Design review of a minibinder against an Lrp/AsnC ligand binding domain

The target is an Lrp/AsnC ligand binding domain-containing protein from Actinomycetes, and the sequence used may represent just one domain of it. The site spans a set of strands, their adjoining loops and a neighbouring helical surface.

Target sequence: MIGVTLRPGARQESIRAFTQEVRRIPEVIQVFFLGGADDFLVHIAVEDSSAVRRFVVDHLSARHSVASTRTSLIFEYHRNGVAADFD

The binder is a 77-residue minibinder with three helices.

Starting design: SPNERRQRFFEQAFASPDPEVRRIARRRLEEANPALERLFEASPDPSEEAWEAMEREVAAILEEGMAEIRAVLRRNS

A model of the two together, with the target as the first chain:
């Protein structure tokens, strides 16, 4: 899960472009709009933490419209030790 | 800012060990998303009034989701 904050200028146009372009990326499961100061949560499926870093650099931080990103790793508890499937 | 609280709240909710919390978080984020899509489908250049109405709709759905999650956490405490 990656929080994304856009730059304040031309914000409506940036939101439209961001949503249209990021949803096309194969690793992206969903883009959630939150409004206000933090614009999006981006849910991705990748194999490991290196793939998360590459995704952020290549597809999010490289965008002129992106002011900042914040990455949160989703972890799974196993059933025997209070594990719960996210799905 | 109000949206910093929402972002951090939903990030934590998505990572929660409680599957009911995770389900509510996903459902409410998914329920809120169509408001933005409808806005863009209706107009290539939405008015400020239309934009603000969309943001109020998103906020209402997400705040309701946060209240649901808090109630679950209180029952399980």
């Amino acid at each position: 899960m990656i929080g994304v904050t856009l730059r304040p200028g031309a914000r409506q146009e940036s939101i439209r472009a961001f949503t249209q372009e990021v949803r096309r990326i194969p690793e992206v499961i969903q883009v959630f709009f939150l409004g206000g100061a933090d614009d999006f949560l981006v849910h991705i499926a990748v194999e490991d933490s290196s793939a998360v870093r590459r995704f952020v650099v290549d597809h999010l931080s490289a965008r002129h419209s992106v002011a900042s990103t914040r990455t949160s790793l989703i972890f799974e508890y196993h059933r025997n030790g209070v594990a719960a499937d996210f799905d | 800012s109000p949206n910093e609280r929402r972002q951090r709240f939903f990030e934590q909710a998505f990572a929660s060990p409680d599957p009911e919390v995770r389900r509510i978080a996903r459902r409410r984020l998914e329920e809120a998303n169509p408001a933005l899509e409808r806005l863009f489908e209706a107009s290539p250049d939405p008015s400020e009034e239309a934009w603000e109405a969309m943001e109020r709709e998103v906020a209402a759905i997400l705040e309701e989701g946060m209240a649901e999650i808090r109630a679950v956490l209180r029952r399980n405490s």

All structures and binding outcomes here are computed predictions, not measurements.

In the starting model, binder helix 1 lies against target residues including G3, L41, R70 and S72. Helix 2 runs past target F32 and F33 to I15, R16 and R23, while helix 3 meets target Q12, I15, F33 and L34. Every change is made in the binder, and each mutant is built on and compared with the current lead, meaning the best design so far.

The first mutant changes E to D at position 55 in helix 3, where the glutamate only grazes target F33, G35 and G36. Relative to the current lead, this is predicted to be detrimental to binding. D55 rests against target G35 and hydrogen bonds to the G36 backbone, but among other shifts, binder Q7 loses target D38 and binder L36 loses target I15. The shorter acid may gain its local contacts at the expense of the wider fit.

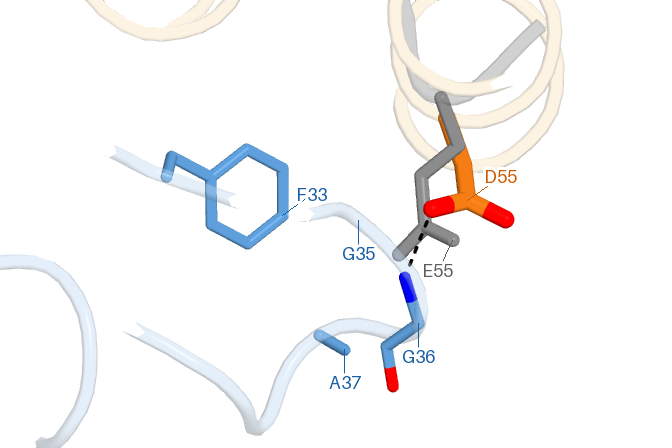
E to D at position 55 beside target F33, G35, G36 and A37, with the old side chain gray, the new one orange and target residues blue. The close-ups each come from a single predicted structure, whose polar contacts are dashed; the discussion ignores those that don't recur across predictions.

The next mutant combines Q to E at position 7, R to Q at position 26 and L to M at position 62, one in each helix. Q7 sits against target G3, L34, D38 and L41, R26 against target F86, and L62 against target L34. In the prediction, the combination appears to compromise binding severely. No reliable complex emerges. A new acid near target D38 could be repelled, but the changes cannot be judged separately.

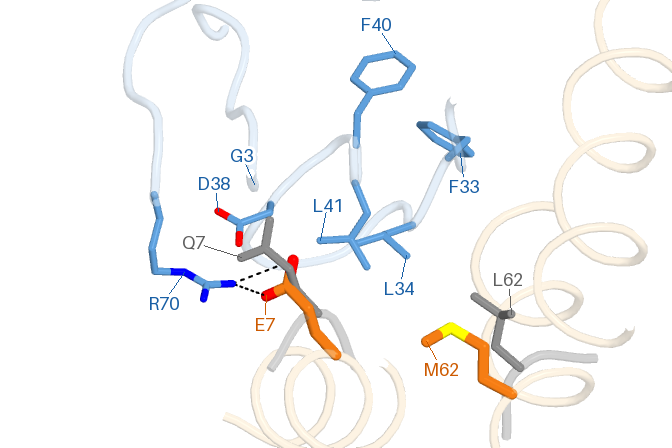
Q to E at position 7 and L to M at position 62, with target residues including G3, L34, D38 and L41.

Another mutant changes L to F at position 62, the helix 3 leucine that leans on target L34. The predicted call is reduced binding. F62 still touches target L34, and helix 1 picks up target H43 and I74, but binder V58 comes off target L34 and binder N33 off target F32. The bulkier ring probably displaces existing packing.

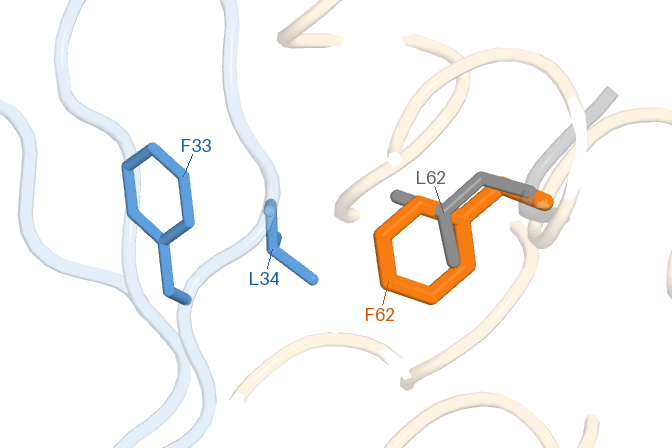
L to F at position 62, next to target F33 and L34.

In helix 2, F to E at position 40 replaces a ring that lies against target I15 and R16. The sequence containing E40 is predicted to bind far more loosely. The binder cannot be placed with confidence. Although glutamate could in principle pair with target R16, the result suggests that covering I15 and the nonpolar stem of the arginine matters more.

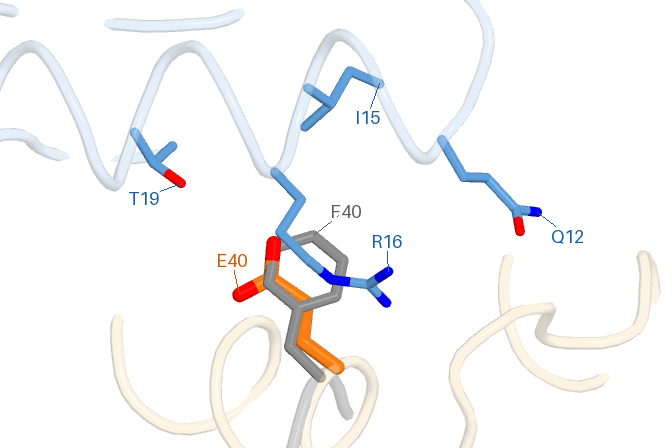
F to E at position 40, facing target Q12, I15, R16 and T19.

F to V at position 40 exchanges the same ring, on target I15 and R16, for a small branched side chain. Carrying V40, the design is expected to be a much weaker binder than the current lead. Again there is no dependable bound structure. Hydrophobicity alone seems insufficient, perhaps because valine cannot reach across to the target helix.

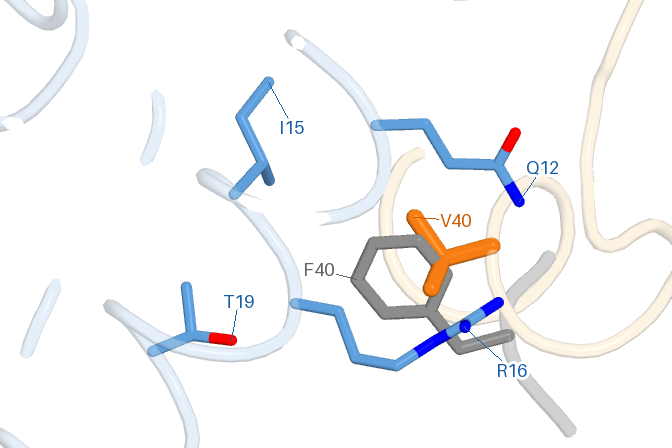
F to V at position 40, facing target Q12, I15, R16 and T19.

In helix 1, R to Q at position 6 replaces an arginine that hydrogen bonds to the backbone of target L34. Once Q6 is in place, the binder is predicted to hold the target more loosely. The glutamine only brushes L34. It can donate a hydrogen bond too, but is probably too short to make this one.

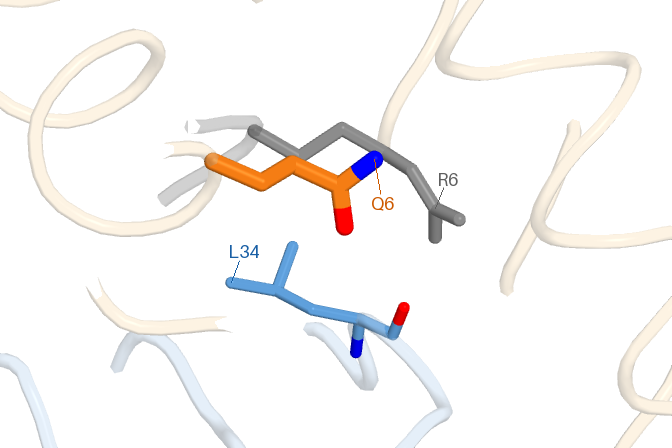
R to Q at position 6, beside target L34.

The next mutant carries A to F at position 15, L to Q at position 29 and L to V at position 36. A15 in helix 1 has no consistent target contact. In helix 2, L29 covers target F32 and L41, and L36 covers target I15 and F33. Against the current lead, the set is predicted to be highly detrimental to binding. The model settles on no trustworthy arrangement. Poorer hydrophobic packing at either leucine position, or crowding by the new ring, could be responsible.

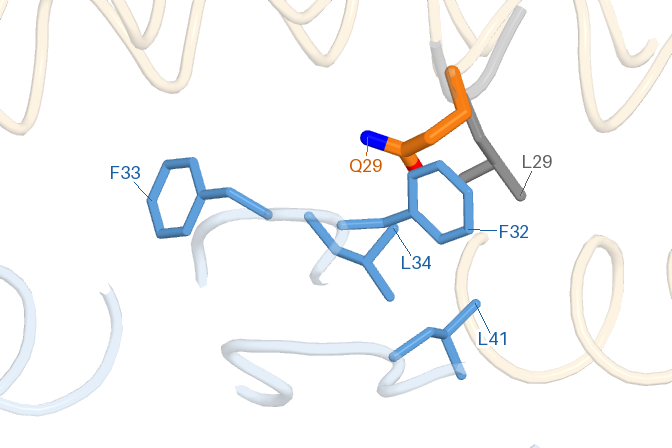
L to Q at position 29, laid onto the earlier design's pose, with target F32, F33, L34 and L41.

A to V at position 15 modestly enlarges that same alanine, which makes no lasting contact with the target. By the computation, it appears to compromise binding. V15 reaches target I74, binder F14 gains target H43, and the backbone of binder P46 hydrogen bonds to target Q12. These added contacts do not explain the decline.

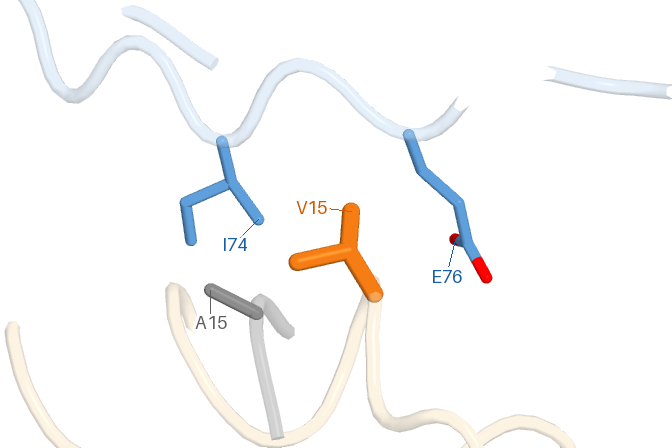
A to V at position 15, near target I74 and E76.

Q to M at position 7 replaces the helix 1 glutamine nestled among target G3, L34, D38 and L41. The prediction here is reduced binding. M7 keeps target G3 and L34 but trades D38 and L41 for D39. A polar amide may suit this junction of strand and acidic loop better than methionine does.

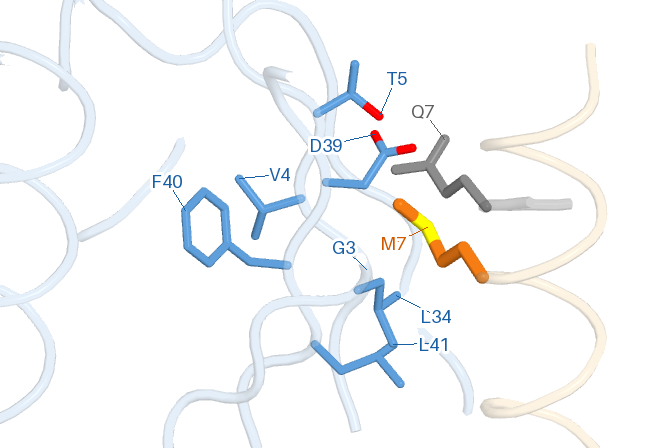
Q to M at position 7, among target residues including G3, L34, D39 and L41.

Further along helix 1, F to H at position 14 alters a ring that contacts target M1, F32 and F86. The sequence containing H14 is modelled as binding much more loosely. Its position on the target becomes uncertain. The smaller, more polar histidine is plausibly a poor partner for these hydrophobic side chains.

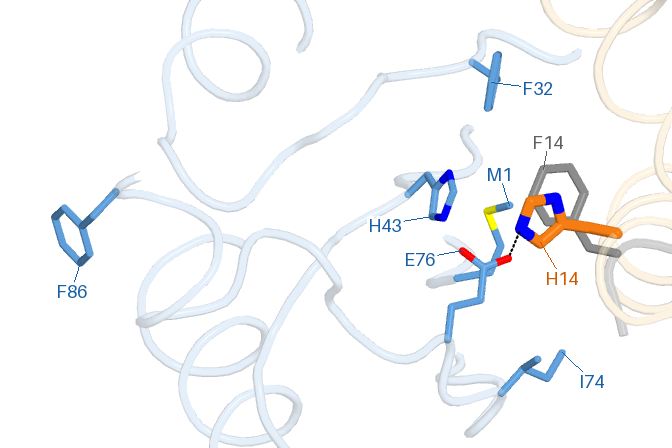
F to H at position 14, with target residues including M1, F32, H43 and F86.

Another mutant joins E to V at position 4, R to H at position 6 and L to F at position 36. E4, in the opening loop, skims target D38, R6 bonds to the target L34 backbone, and L36 rests on target I15 and F33. Carrying all three, the design is expected to be a far weaker binder than the current lead. V4 only grazes target D39, H6 loses the backbone bond, and F36 keeps the leucine's partners. The backbone bond from binder P44 to target R16 also disappears. The missing hydrogen bonds may contribute, though no single change can be blamed.

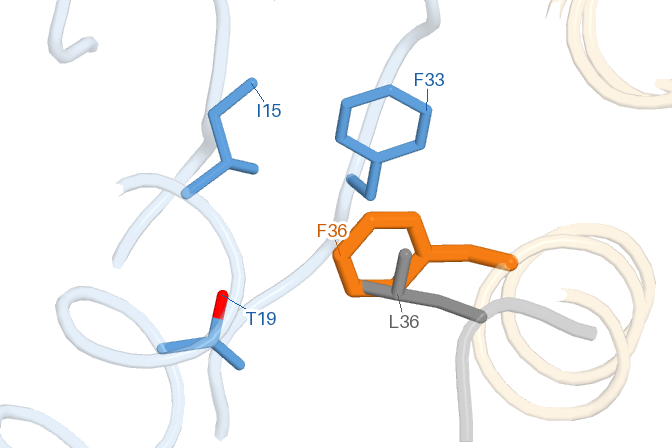
L to F at position 36, against target I15, T19 and F33.

E to M at position 11 replaces a helix 1 glutamate that touches target L41, forms a salt bridge with R70 and hydrogen bonds to S72. Once M11 is in place, the binder is predicted to hold the target more tightly, and this mutant becomes the current lead. M11 lies across target L41, R70, T71 and S72. A flexible nonpolar chain probably fits this strand surface while avoiding the cost of partly burying a charge, enough to outweigh the lost polar bonds. Several contacts elsewhere also differ in the new lead's model.

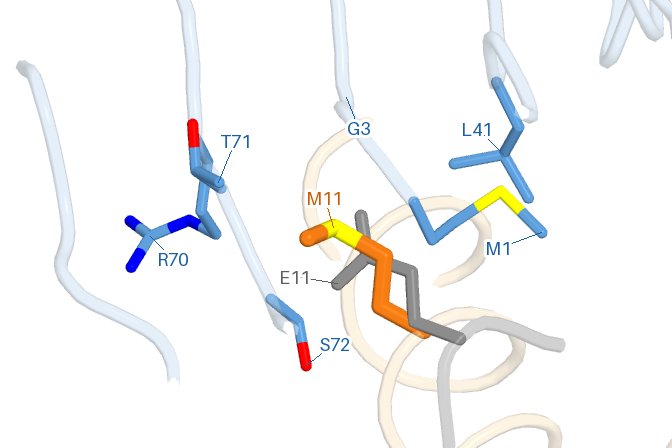
E to M at position 11, with target residues including L41, R70, T71 and S72.

With M11 carried forward, N to G at position 3 removes a loop side chain that now hydrogen bonds to the target G35 backbone and touches D39. Relative to the current lead, this is predicted to be detrimental to binding. Binder G3 makes only glancing contact with that target loop, although binder E37, F40 and E55 gain packing elsewhere. Losing the hydrogen bond and adding flexibility may loosen this end of the binder.

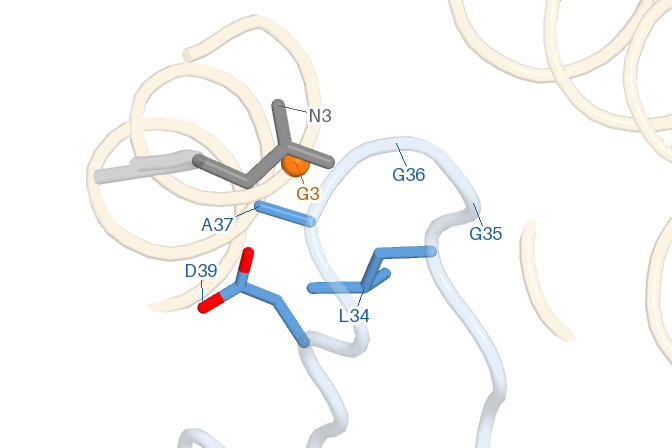
N to G at position 3, beside target L34, G35, G36, A37 and D39.

The next mutant has F to M at position 14, P to D at position 44 and V to W at position 58. F14 now contacts target M1, H43 and I74, the loop residue P44 bonds through its backbone to target R16, and V58 in helix 3 sits on target F33 and L34. As modelled, the set appears to compromise binding greatly. No credible docked structure results. Loss of the ring, a less rigid loop and crowding by tryptophan are all possible causes.

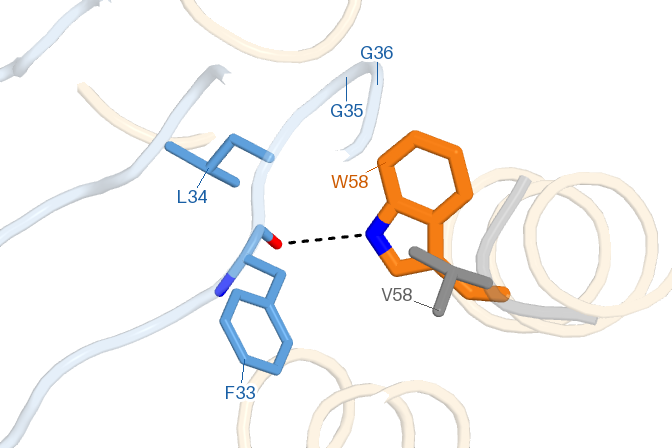
V to W at position 58, next to target F33, L34, G35 and G36.

E to H at position 30, L to S at position 36 and L to Q at position 62 come together in another mutant. E30 in helix 2 lies against target F32, L36 against target I15 and F33, and L62 against target L34. The predicted call is sharply reduced binding. The binding arrangement is left unresolved. Making both leucines polar plausibly weakens the hydrophobic centre of the interface, though H30 may also contribute.

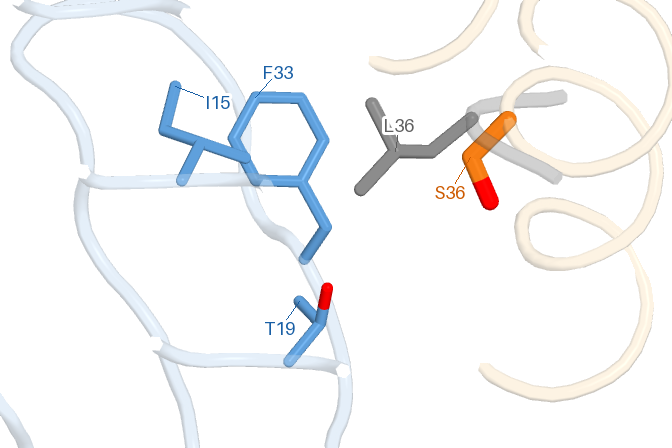
L to S at position 36, laid onto the earlier design's pose, with target I15, T19 and F33.

Another combination is N to G at position 3, Q to A at position 7 and V to K at position 58. N3 engages target G35 and D39, Q7 touches target G3 and L34 and bonds to the V4 backbone, and V58 covers target F33 and L34. The sequence containing these changes is predicted to bind far more loosely. Binder G3 and A7 scarcely reach the target, while K58 contacts target F33 and bonds to its backbone but leaves L34. That new bond apparently cannot offset the combined losses.

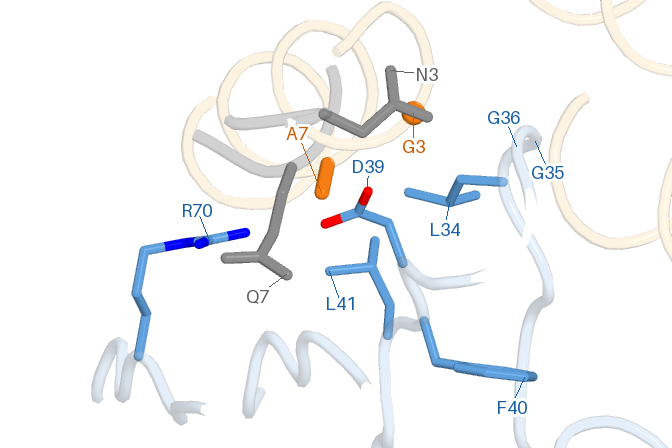
Q to A at position 7 and N to G at position 3, with target residues including L34, G35, D39 and L41.

L to K at position 36 puts a long, charged side chain where leucine meets target I15 and F33. Carrying K36, the design is expected to be a much weaker binder than the current lead. The lysine keeps target F33 and hydrogen bonds to T19, but gives up I15. Binder P46 and W51 gain bonds to target Q12, while binder E55 loses its bond to target G36. Placing a charge among nonpolar groups probably costs more than the new bonds return.

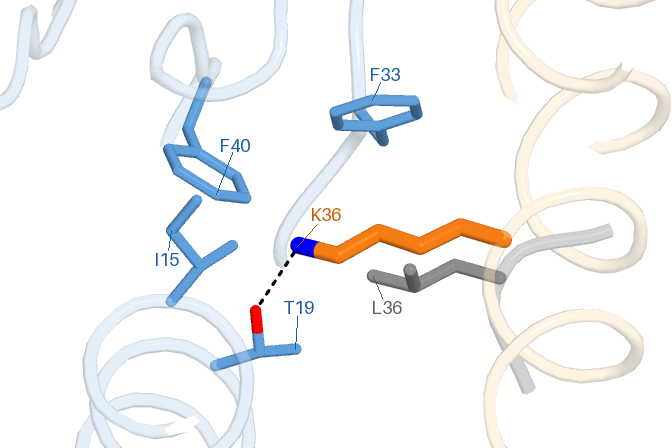
L to K at position 36, among target I15, T19, F33 and F40.

The next mutant combines E to Q at position 30, P to E at position 46 and E to D at position 55. E30 touches target F32, the loop residue P46 skims target Q12 and R16, and E55 now rests on target G35 and bonds to the G36 backbone. Once these changes are in place, the binder is predicted to hold the target far more loosely. Q30 and D55 preserve the earlier contacts, and binder F40 gains target I15. E46 forms a salt bridge with target R16, which loses its bond to the binder P44 backbone. The new acid may draw the arginine away, but its effect is not isolated, and D55 alone is unfavorable in the starting design.

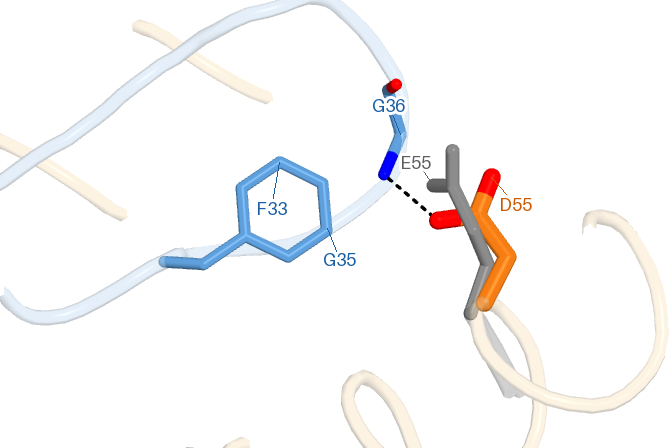
E to D at position 55, beside target F33, G35 and G36.

Another mutant carries E to H at position 4, F to W at position 40 and V to I at position 58. In the current lead, E4 forms a salt bridge with target R70, F40 lies on target R16, and V58 covers target F33 and L34. Relative to that lead, the set is predicted to be beneficial for binding, and all three changes are carried forward. H4 contacts target T5 and hydrogen bonds to both T5 and the A37 backbone. W40 spans target I15, R16 and T19, and I58 keeps the valine's partners. Binder N33 loses its bond to the target F33 backbone, and binder L36 loses target I15. Broader aromatic coverage, new loop bonds and slightly fuller packing could each help, so the credit belongs to the set.

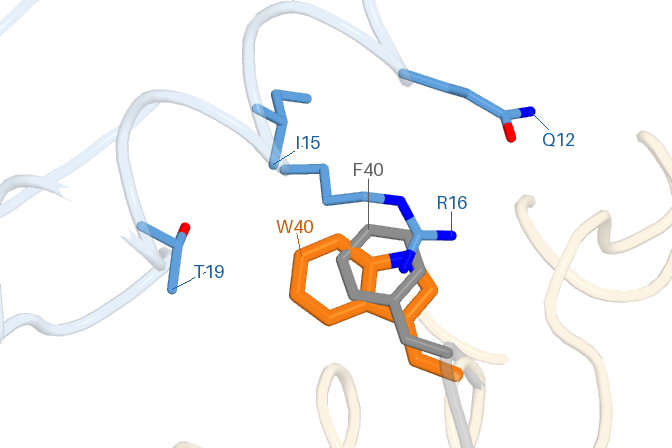
F to W at position 40, facing target Q12, I15, R16 and T19.

This mutant is the best design overall, differing from the start by H4, M11, W40 and I58. It is predicted to bind far better than the starting design, and its interface is modelled with confidence.

Final design: SPNHRRQRFFMQAFASPDPEVRRIARRRLEEANPALERLWEASPDPSEEAWEAMEREIAAILEEGMAEIRAVLRRNS

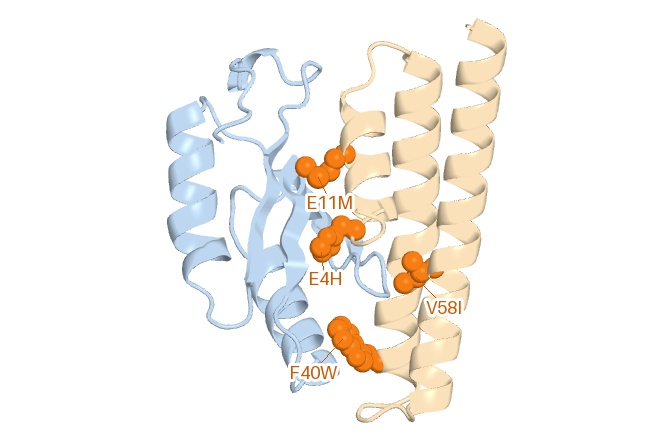
The whole final complex, with the target pale blue, the binder pale orange and side chains that differ from the start as orange spheres.

The predictions favor a binder that covers target F32, F33, L34 and L41 with well-fitted hydrophobic side chains, supplied here by L29, L36, W51, M54, I58 and L62. On helix 1, they prefer methionine to glutamate at position 11, facing target L41 and R70 through S72, and phenylalanine to histidine at position 14. Against target I15, R16 and T19, they favor a large aromatic residue at binder position 40, although W40, like H4 and I58, is supported only as part of a combination.

Around that centre, the favored polar contacts largely involve backbone atoms. Binder N3 is worth keeping, as are R6 for its bond to target L34 and Q7 for its bonds to target V4, D38 and F40. The best design also links binder E55 to the target G36 backbone and the binder P44 backbone to target R16. The predictions argue against lysine at binder position 36, a small or acidic residue at 40, added bulk at 15 or 62, and shorter side chains at 3, 6 or 55. They also discourage trading well-fitted nonpolar packing for an extra salt bridge or hydrogen bond.